Engineer: A lone histidine supplies the only aromatic ring at this site on the secretin/TonB short N-terminal domain-containing protein from a Deltaproteobacteria bacterium. Our minibinder has 86 residues.

Target: MLPLALLTTFLAAPPSKTVSLELVDAPITHALTLIAEVGDLQLVMGDDVKGTVTVSLVDVAWEDAFNAVLLTHGLVAVPVGELTVVKPAS

Starting binder: MQIIVRVKEKKIAERIFRELIEFLRNEIEKGRPNGLVSLREKSETTYELVQEDGSIWRLTFELIEPDPEDENGEYGEWEVVLRRVQ

The predicted pose of the binder on its target:
């Protein structure tokens, strides 16, 4: 039987940093950059990442905000070493 | 266009604020039709922008303190706002 202290240690993983965003017609490249700053990601994006985003999020994990913007614009993020490359999914 | 970002860490908000300033300076240099024409520092935490059509925008960076009487409120957050004000 695992001791309660050991179980608590496993359950007490550091929480992800949160962000609140209210964006109206913001350039998607800047929206992704702002969220990446919260998560300490180094982004690389090509000229083919374009468009705007309108979103209202309150106290969400930065990963969820980042992924929501990616998915709603047909983008994917690919880790390349310490970089995160954002590109269209197709 | 409107950008409002709140985070708990001042260093993250300061970096976002400085990056928005650099973005806006680059937009002014491009000279796009009906684009931004000036960026003026009003204080270390407040900038005003003027668009070609006379629109006025404000970029701010500030601490939003919790209500001291709200026992369930969060303790302090840092906010960066880019918003049209006129």
């Amino acid at each position: 039987m695992l001791p309660l202290a050991l179980l608590t240690t496993f359950l007490a993983a550091p929480p992800s940093k949160t962000v609140s965003l209210e964006l109206v017609d913001a350039p998607i490249t800047h929206a992704l950059t702002l969220i990446a700053e919260v998560g300490d990601l180094q982004l690389v994006m090509g000229d083919d990442v374009k468009g705007t985003v309108t979103v209202s999020l309150v106290d969400v994990a930065w990963e969820d905000a980042f992924n929501a913007v990616l998915l709603t614009h047909g983008l994917v993020a690919v880790p390349v070493g310490e970089l995160t490359v954002v590109k269209p999914a197709s | 266009m409107q950008i409002i970002v709140r985070v708990k860490e001042k260093k993250i908000a300061e970096r976002i604020f400085r990056e928005l300033i650099e973005f806006l300076r680059n937009e002014i240099e491009k000279g796009r039709p009906n684009g931004l024409v000036s960026l003026r520092e009003k204080s270390e935490t407040t900038y005003e922008l003027v668009q070609e059509d006379g629109s006025i925008w404000r970029l701010t960076f500030e601490l939003i303190e919790p209500d001291p009487e709200d026992e369930n409120g969060e303790y302090g957050e840092w906010e960066v706002v880019l918003r049209r004000v006129q």

How do they meet?

Analyst: The binder's first strand pairs with the target's strand through backbone hydrogen bonds to Ser20, Glu22 and Val24. Its first helix lies against the target helix bearing that histidine, His30. Every structure and outcome here is computed, with nothing measured.

Engineer: With that as the baseline, take Val7Gln. The binder's strand residue Val7 rests on the target's Val19.

Analyst: Predicted affinity is far lower, with no reliable pose. A polar amide probably suits this hydrophobic contact poorly.

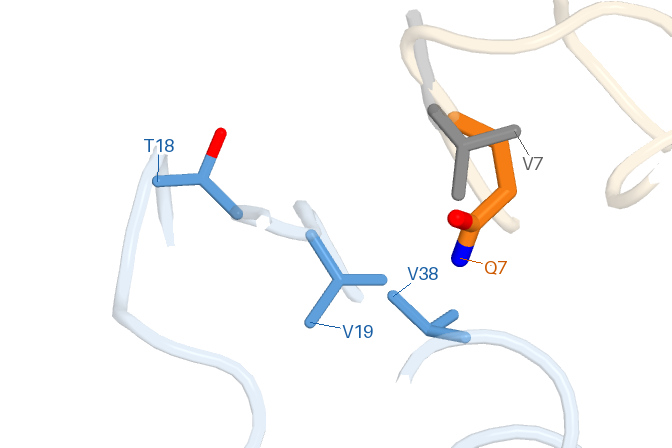
Val7Gln overlaid on the baseline near Val19 and Val38, with the old side chain gray, the new one orange and target residues blue. Throughout, dashed lines are the polar contacts of just the one model drawn; some don't hold up in repeat predictions, and the text doesn't count them.

Engineer: What about Glu9Lys? This loop glutamate forms a salt bridge with the target's Lys17.

Analyst: The modelled interface deteriorates sharply, leaving the binder's placement uncertain. The mutation presumably turns attraction into repulsion between two lysines.

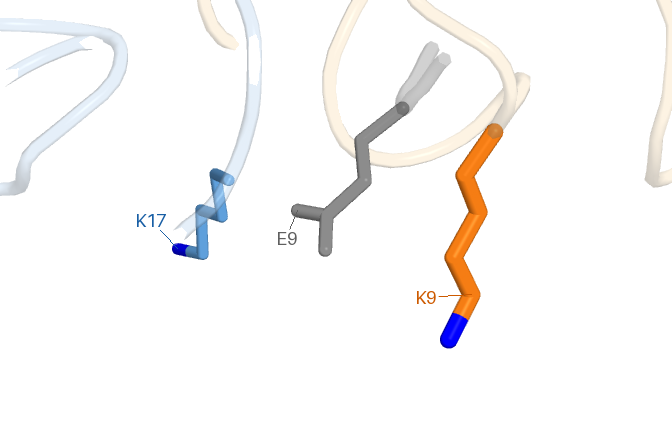
Glu9Lys with the target's Lys17.

Engineer: Phe23Leu changes a helix residue that leans on the target's His30.

Analyst: Predicted affinity is much higher, making this the baseline. Leu23 touches both His30 and Thr33. The binder's Glu19 also gains the target's Thr33 and Leu34, and its Lys8 pairs with the target's Asp59. The smaller side chain may let the helices settle together.

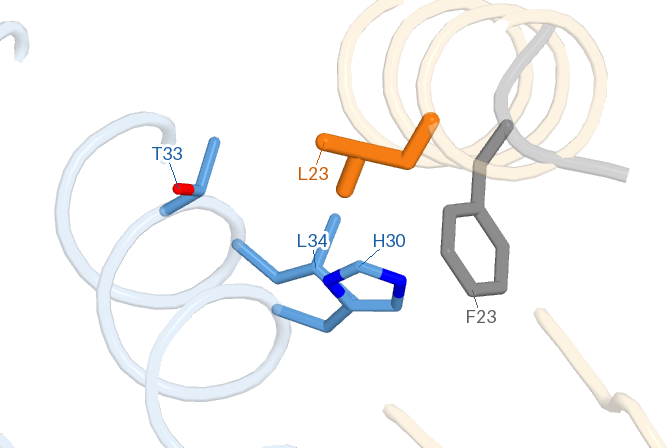
Phe23Leu beside the target's His30, Thr33 and Leu34.

Engineer: And Val7His, again at the contact with the target's Val19?

Analyst: The modelled interface deteriorates badly, and no dependable pose emerges. Like glutamine, histidine is larger and more polar than valine, suggesting a need for something compact and hydrophobic.

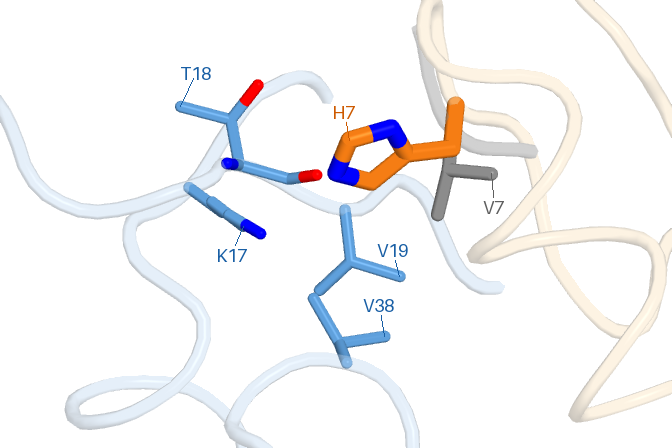
Val7His overlaid on the baseline near the target's Val19 and Val38.

Engineer: Lys30Asn alters a binder helix residue with no lasting target contact.

Analyst: Predicted affinity is essentially unchanged. Asn30 also stays clear of the target, which likely explains why. The baseline keeps lysine.

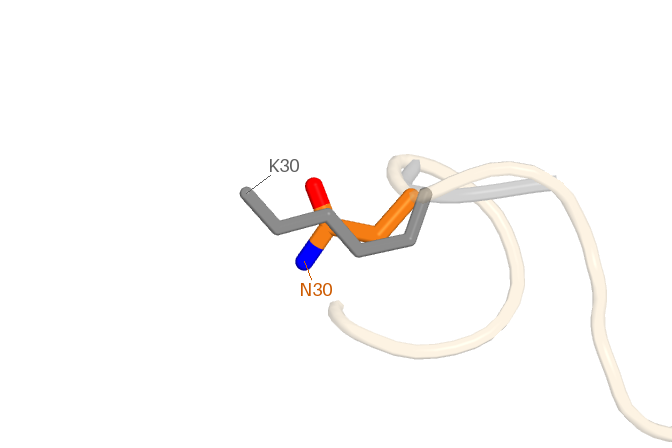
Lys30Asn, with no target residue near enough to draw.

Engineer: Consider Ile4Tyr/Val5Gln/Glu19His. On the target, Ile4 pairs with Glu22, Val5 touches Leu21, and Glu19 meets Thr33, Leu34 and the like-charged Glu37.

Analyst: Predicted affinity is far lower, without a trustworthy pose. Placing a polar glutamine against Leu21 is one plausible cause, but the three effects cannot be separated.

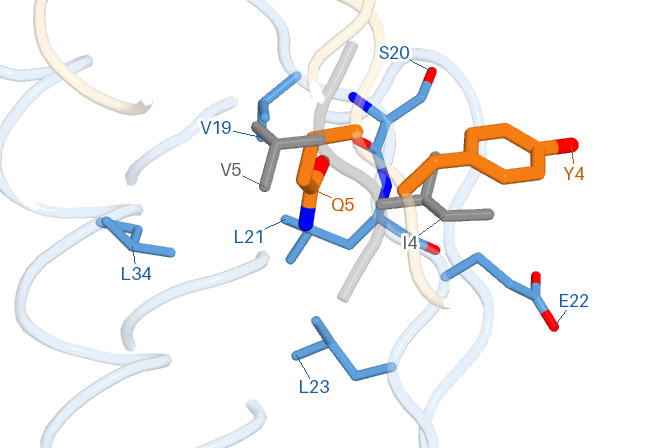
Ile4Tyr and Val5Gln overlaid on the baseline near the target's Leu21, Glu22 and Leu34.

Engineer: How does Ile3Phe fare? Ile3 sits against the target's Leu23 and Ala26.

Analyst: The modelled interface deteriorates greatly. Phe3 keeps those contacts and reaches Pro27, His30 and Leu34. The binder's Arg15 gains a salt bridge to the target's Asp40, while Glu9 loses its bridge to Lys17. The ring may shift the whole binder, so extra contacts need not mean a better fit.

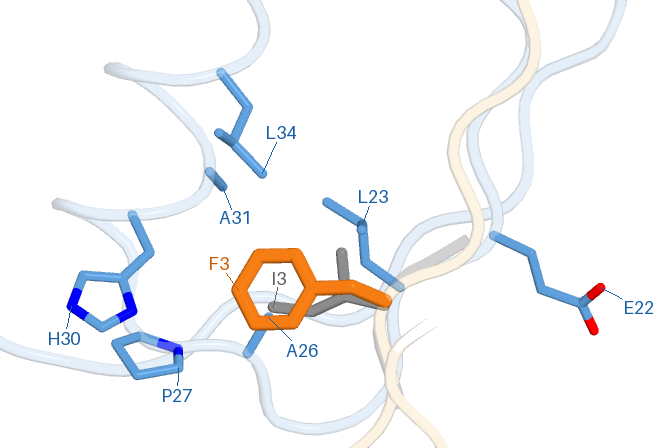
Ile3Phe among the target's Leu23, Ala26, Pro27, His30 and Leu34.

Engineer: Glu77Leu replaces an acid on the binder's fifth strand, close to the target's Asp59.

Analyst: Predicted affinity is higher, and this design becomes the baseline. Leu77 makes no steady target contact, so the gain probably comes from removing repulsion between two acids.

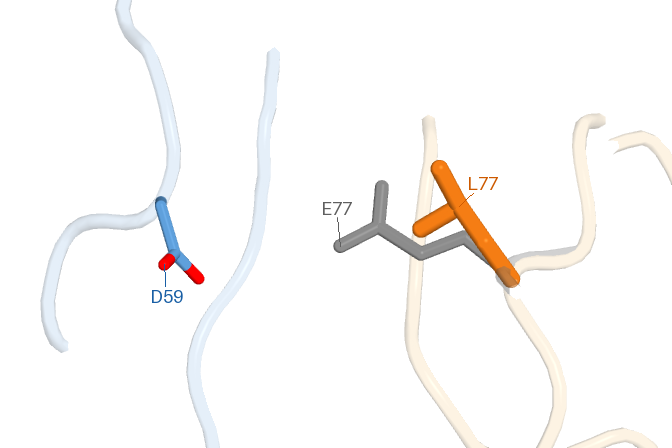
Glu77Leu near the target's Asp59.

Engineer: What happens with Gln2Tyr? Gln2 lies against the target's Val24, and their backbones hydrogen-bond.

Analyst: The modelled interface deteriorates severely, and the pose becomes unreliable. Tyrosine offers the same backbone, so its bulky ring is the likely difficulty.

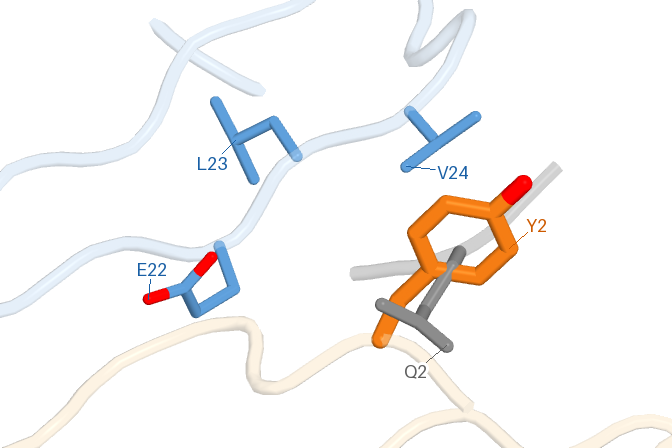
Gln2Tyr overlaid on the baseline near the target's Glu22, Leu23 and Val24.

Engineer: Ile16Arg changes a helix residue resting on the target's Leu34.

Analyst: Predicted affinity is much lower, with no convincing pose. A long, charged side chain probably fits badly in the hydrophobic seam between the helices.

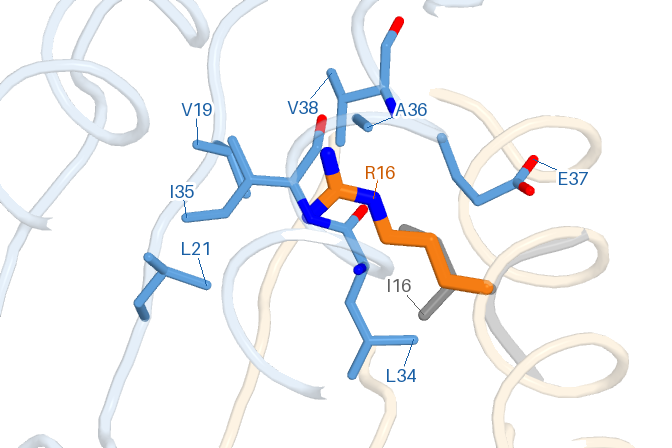
Ile16Arg overlaid on the baseline near the target's Leu34, Glu37 and Val38.

Engineer: And Arg32Met, in a binder loop with no persistent target contact?

Analyst: The modelled interface holds about level. Met32 finds no stable partner either, and the baseline keeps arginine.

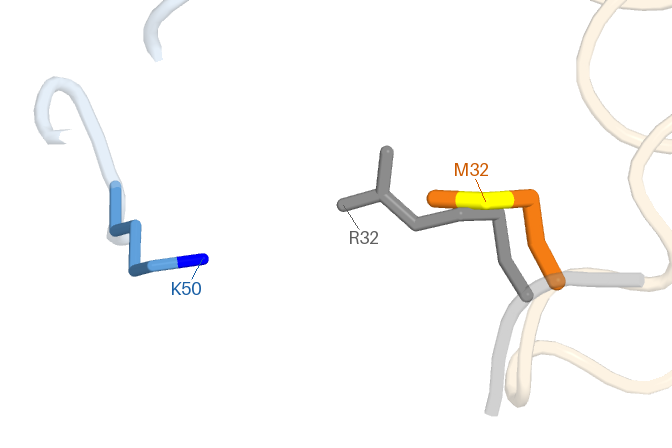
Arg32Met with the target's Lys50.

Engineer: Gln2Trp returns to the strand position paired with the target's Val24.

Analyst: Here predicted affinity is far lower, and the binder has no clear placement. Alongside tyrosine, this suggests that large rings disturb this end of the strand pairing.

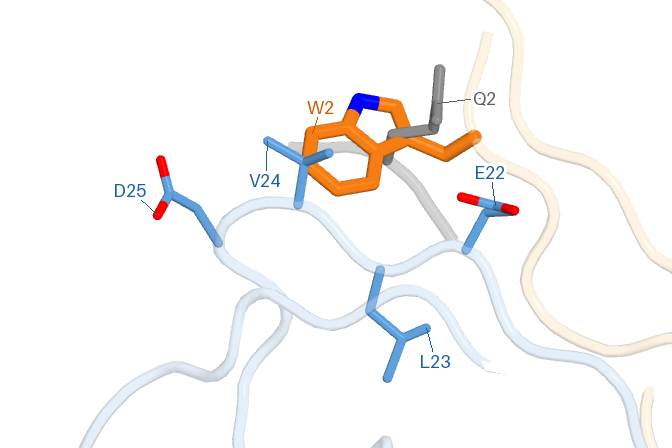
Gln2Trp overlaid on the baseline near the target's Val24 and Asp25.

Engineer: Take Arg15Lys/Glu19Phe/Arg32Trp. Arg15 forms a salt bridge with the target's Glu37 and hydrogen-bonds to its backbone. Glu19 touches Thr33, Leu34 and Glu37, while Arg32 has no regular partner.

Analyst: The modelled interface deteriorates, so the baseline stands. Lys15 keeps both links and adds a salt bridge to Asp40, Phe19 retains only Thr33 and Leu34, and Trp32 grazes His30. The binder's strand gains some packing, but its Leu23 loses Thr33 and its Glu27 loses His30. The helix may be displaced, though no single mutation can be blamed.

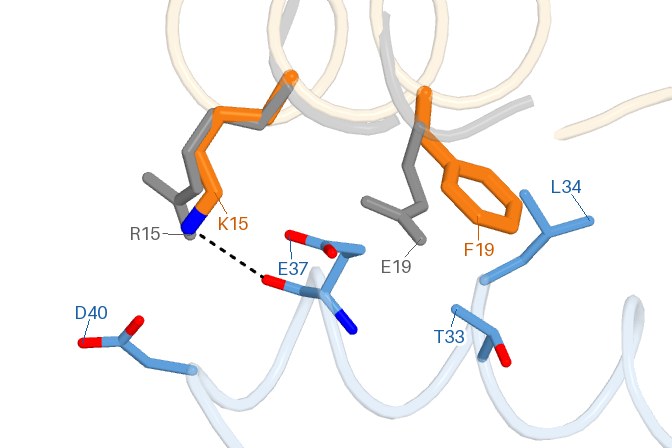
Glu19Phe and Arg15Lys with the target's Thr33, Leu34, Glu37 and Asp40.

Engineer: What of Gln2Leu/Ile16Val/Glu19Arg? On the target, Gln2 pairs with Val24, Ile16 touches Leu34, and Glu19 lies over Thr33 and Leu34 beside Glu37.

Analyst: The modelled interface improves, and all three enter the baseline. Leu2 preserves the pairing, Val16 touches Leu34 and Glu37, and Arg19 keeps its packing while forming a salt bridge with Glu37. The binder's Met1 and Val7 also pick up the target's Ala26 and Val38, respectively. Turning repulsion into attraction is an appealing explanation, but this design does not isolate it.

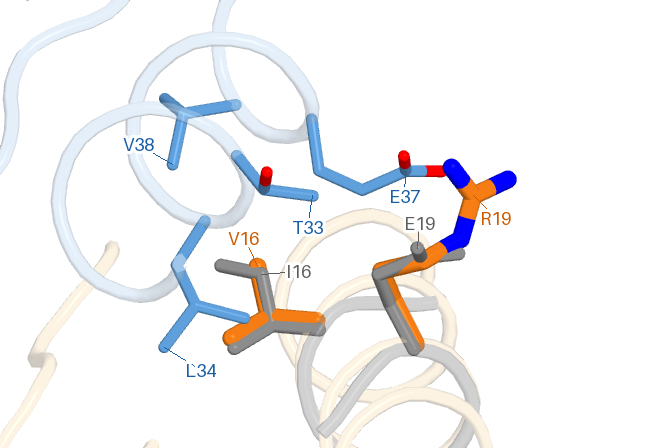
Glu19Arg and Ile16Val with the target's Thr33, Leu34, Glu37 and Val38.

Engineer: Now Val5Ile/Glu9Asp/Leu23Phe. Val5 contacts the target's Leu21, Glu9 bridges to Lys17, and Leu23 meets His30 and Thr33.

Analyst: Predicted affinity is lower. Ile5 and Phe23 both add Leu34, and Asp9 keeps the bridge. However, the binder's Val7 trades the target's Val19 and Val38 for Lys17, and Lys8 loses Asp59. Added bulk may unseat the strand. That fits the earlier preference for Leu23, although the other mutations could contribute.

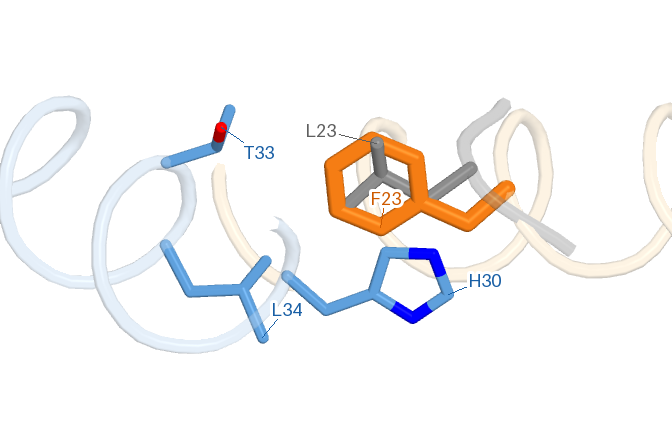
Leu23Phe beside the target's His30, Thr33 and Leu34.

Engineer: How about Arg19Asn? Arg19 covers the target's Thr33 and Leu34 and pairs with Glu37.

Analyst: The modelled interface deteriorates drastically, with no credible pose. Asparagine is short and neutral, so it probably gives up both reach and charge pairing.

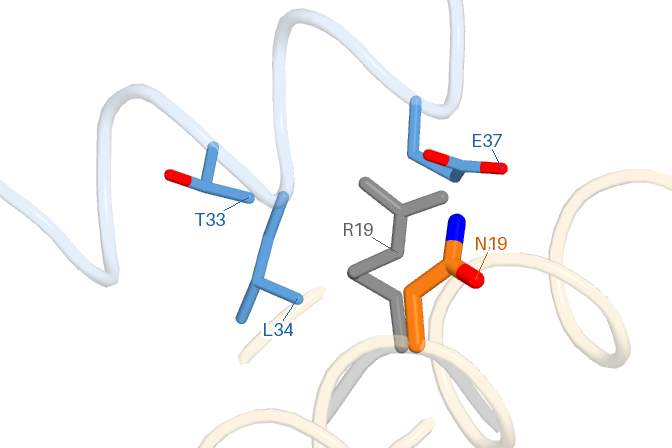
Arg19Asn overlaid on the baseline near the target's Thr33, Leu34 and Glu37.

Engineer: Then Ile4Val/Arg19Glu/Leu23Lys? Ile4 pairs with the target's Glu22, Arg19 bridges to Glu37, and Leu23 rests on His30 and Thr33.

Analyst: Predicted affinity is much lower, and the pose is unresolved. The design restores an acid beside Glu37 and puts charge into a packing position. Either could hurt, and Val4's share is unknown.

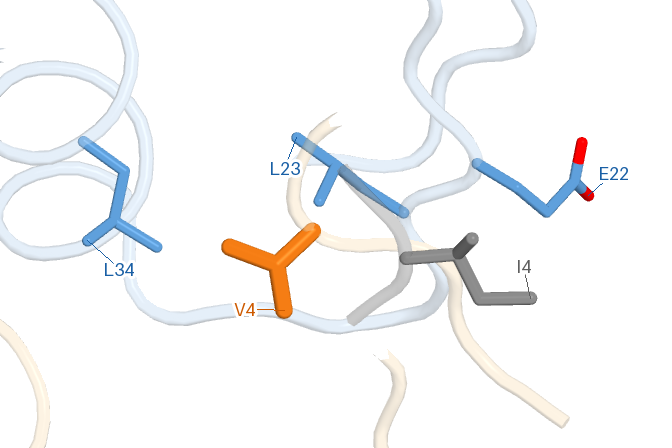
Ile4Val overlaid on the baseline near the target's Glu22, Leu23 and Leu34.

Engineer: Arg19Gln puts a longer amide at that contact with the target's Thr33, Leu34 and Glu37.

Analyst: Again the modelled interface deteriorates steeply, leaving no reliable pose. Both amides point to a role for arginine's charge and length. Yet earlier baselines dock with glutamate here, so the salt bridge is not a universal requirement, and its importance may depend on the accompanying mutations.

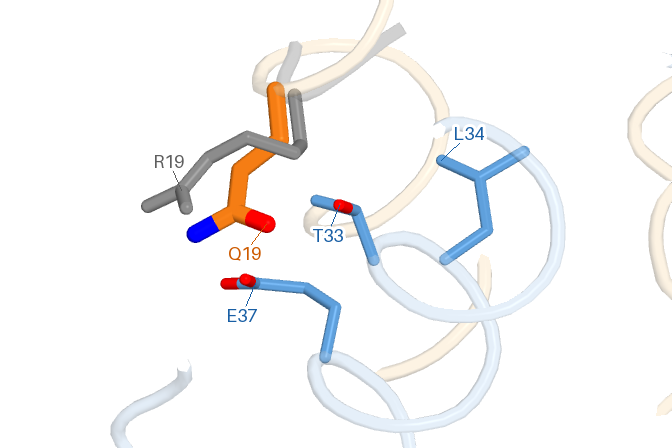
Arg19Gln overlaid on the baseline near the target's Thr33, Leu34 and Glu37.

Engineer: And Ile4Asn? Ile4 touches the target's Glu22 and shares a backbone hydrogen bond with it.

Analyst: Predicted affinity stays about the same, and the baseline keeps isoleucine. Asn4 retains both interactions, and the binder's Leu2 also reaches Glu22. This position seems to contribute mainly through its backbone.

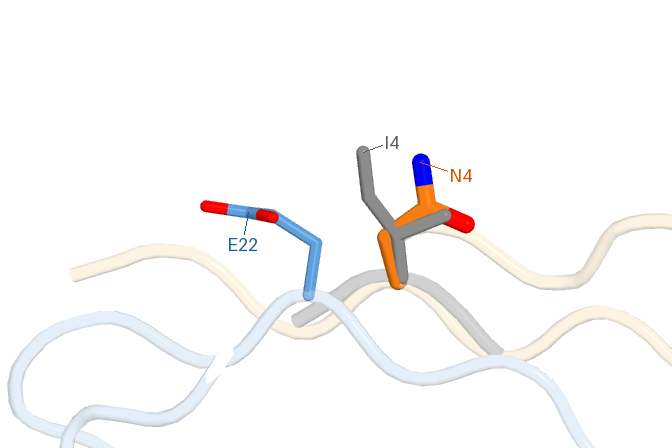
Ile4Asn beside the target's Glu22.

Engineer: Which design is best overall?

Analyst: The one carrying Gln2Leu/Ile16Val/Glu19Arg/Phe23Leu/Glu77Leu. Its predicted affinity is far higher than at the start, and its interface is modelled with confidence.

Final binder: MLIIVRVKEKKIAERVFRRLIELLRNEIEKGRPNGLVSLREKSETTYELVQEDGSIWRLTFELIEPDPEDENGEYGLWEVVLRRVQ

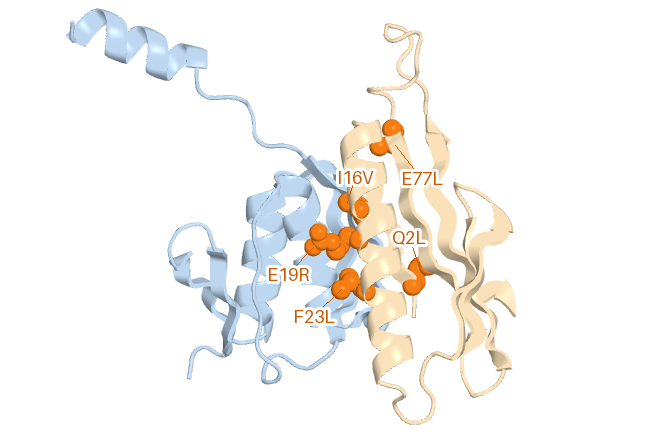
The final complex, with the target pale blue, the binder pale orange and side chains that differ from the start as orange spheres.

Engineer: So what does this target want from a binder?

Analyst: The predictions favor a strand whose positions 2, 4 and 6 pair with the backbone of the target's Val24, Glu22 and Ser20. Between and just beyond those, compact hydrophobic residues at binder positions 3, 5 and 7 meet the target's Leu23, Leu21 and Val19. On the binder's helix, aliphatic residues at 16 and 20 cover the target's Leu34, and leucine at 23 suits His30 and Thr33.

Around that core, the favored design has complementary charges: Arg15 and Arg19 by the target's Glu37, Lys8 by Asp59, and Glu9 by Lys17. The predictions argue against large rings at binder positions 2, 3 and 23, larger polar residues at 7, arginine at 16, lysine at 9, amides replacing Arg19, and an acid at 77.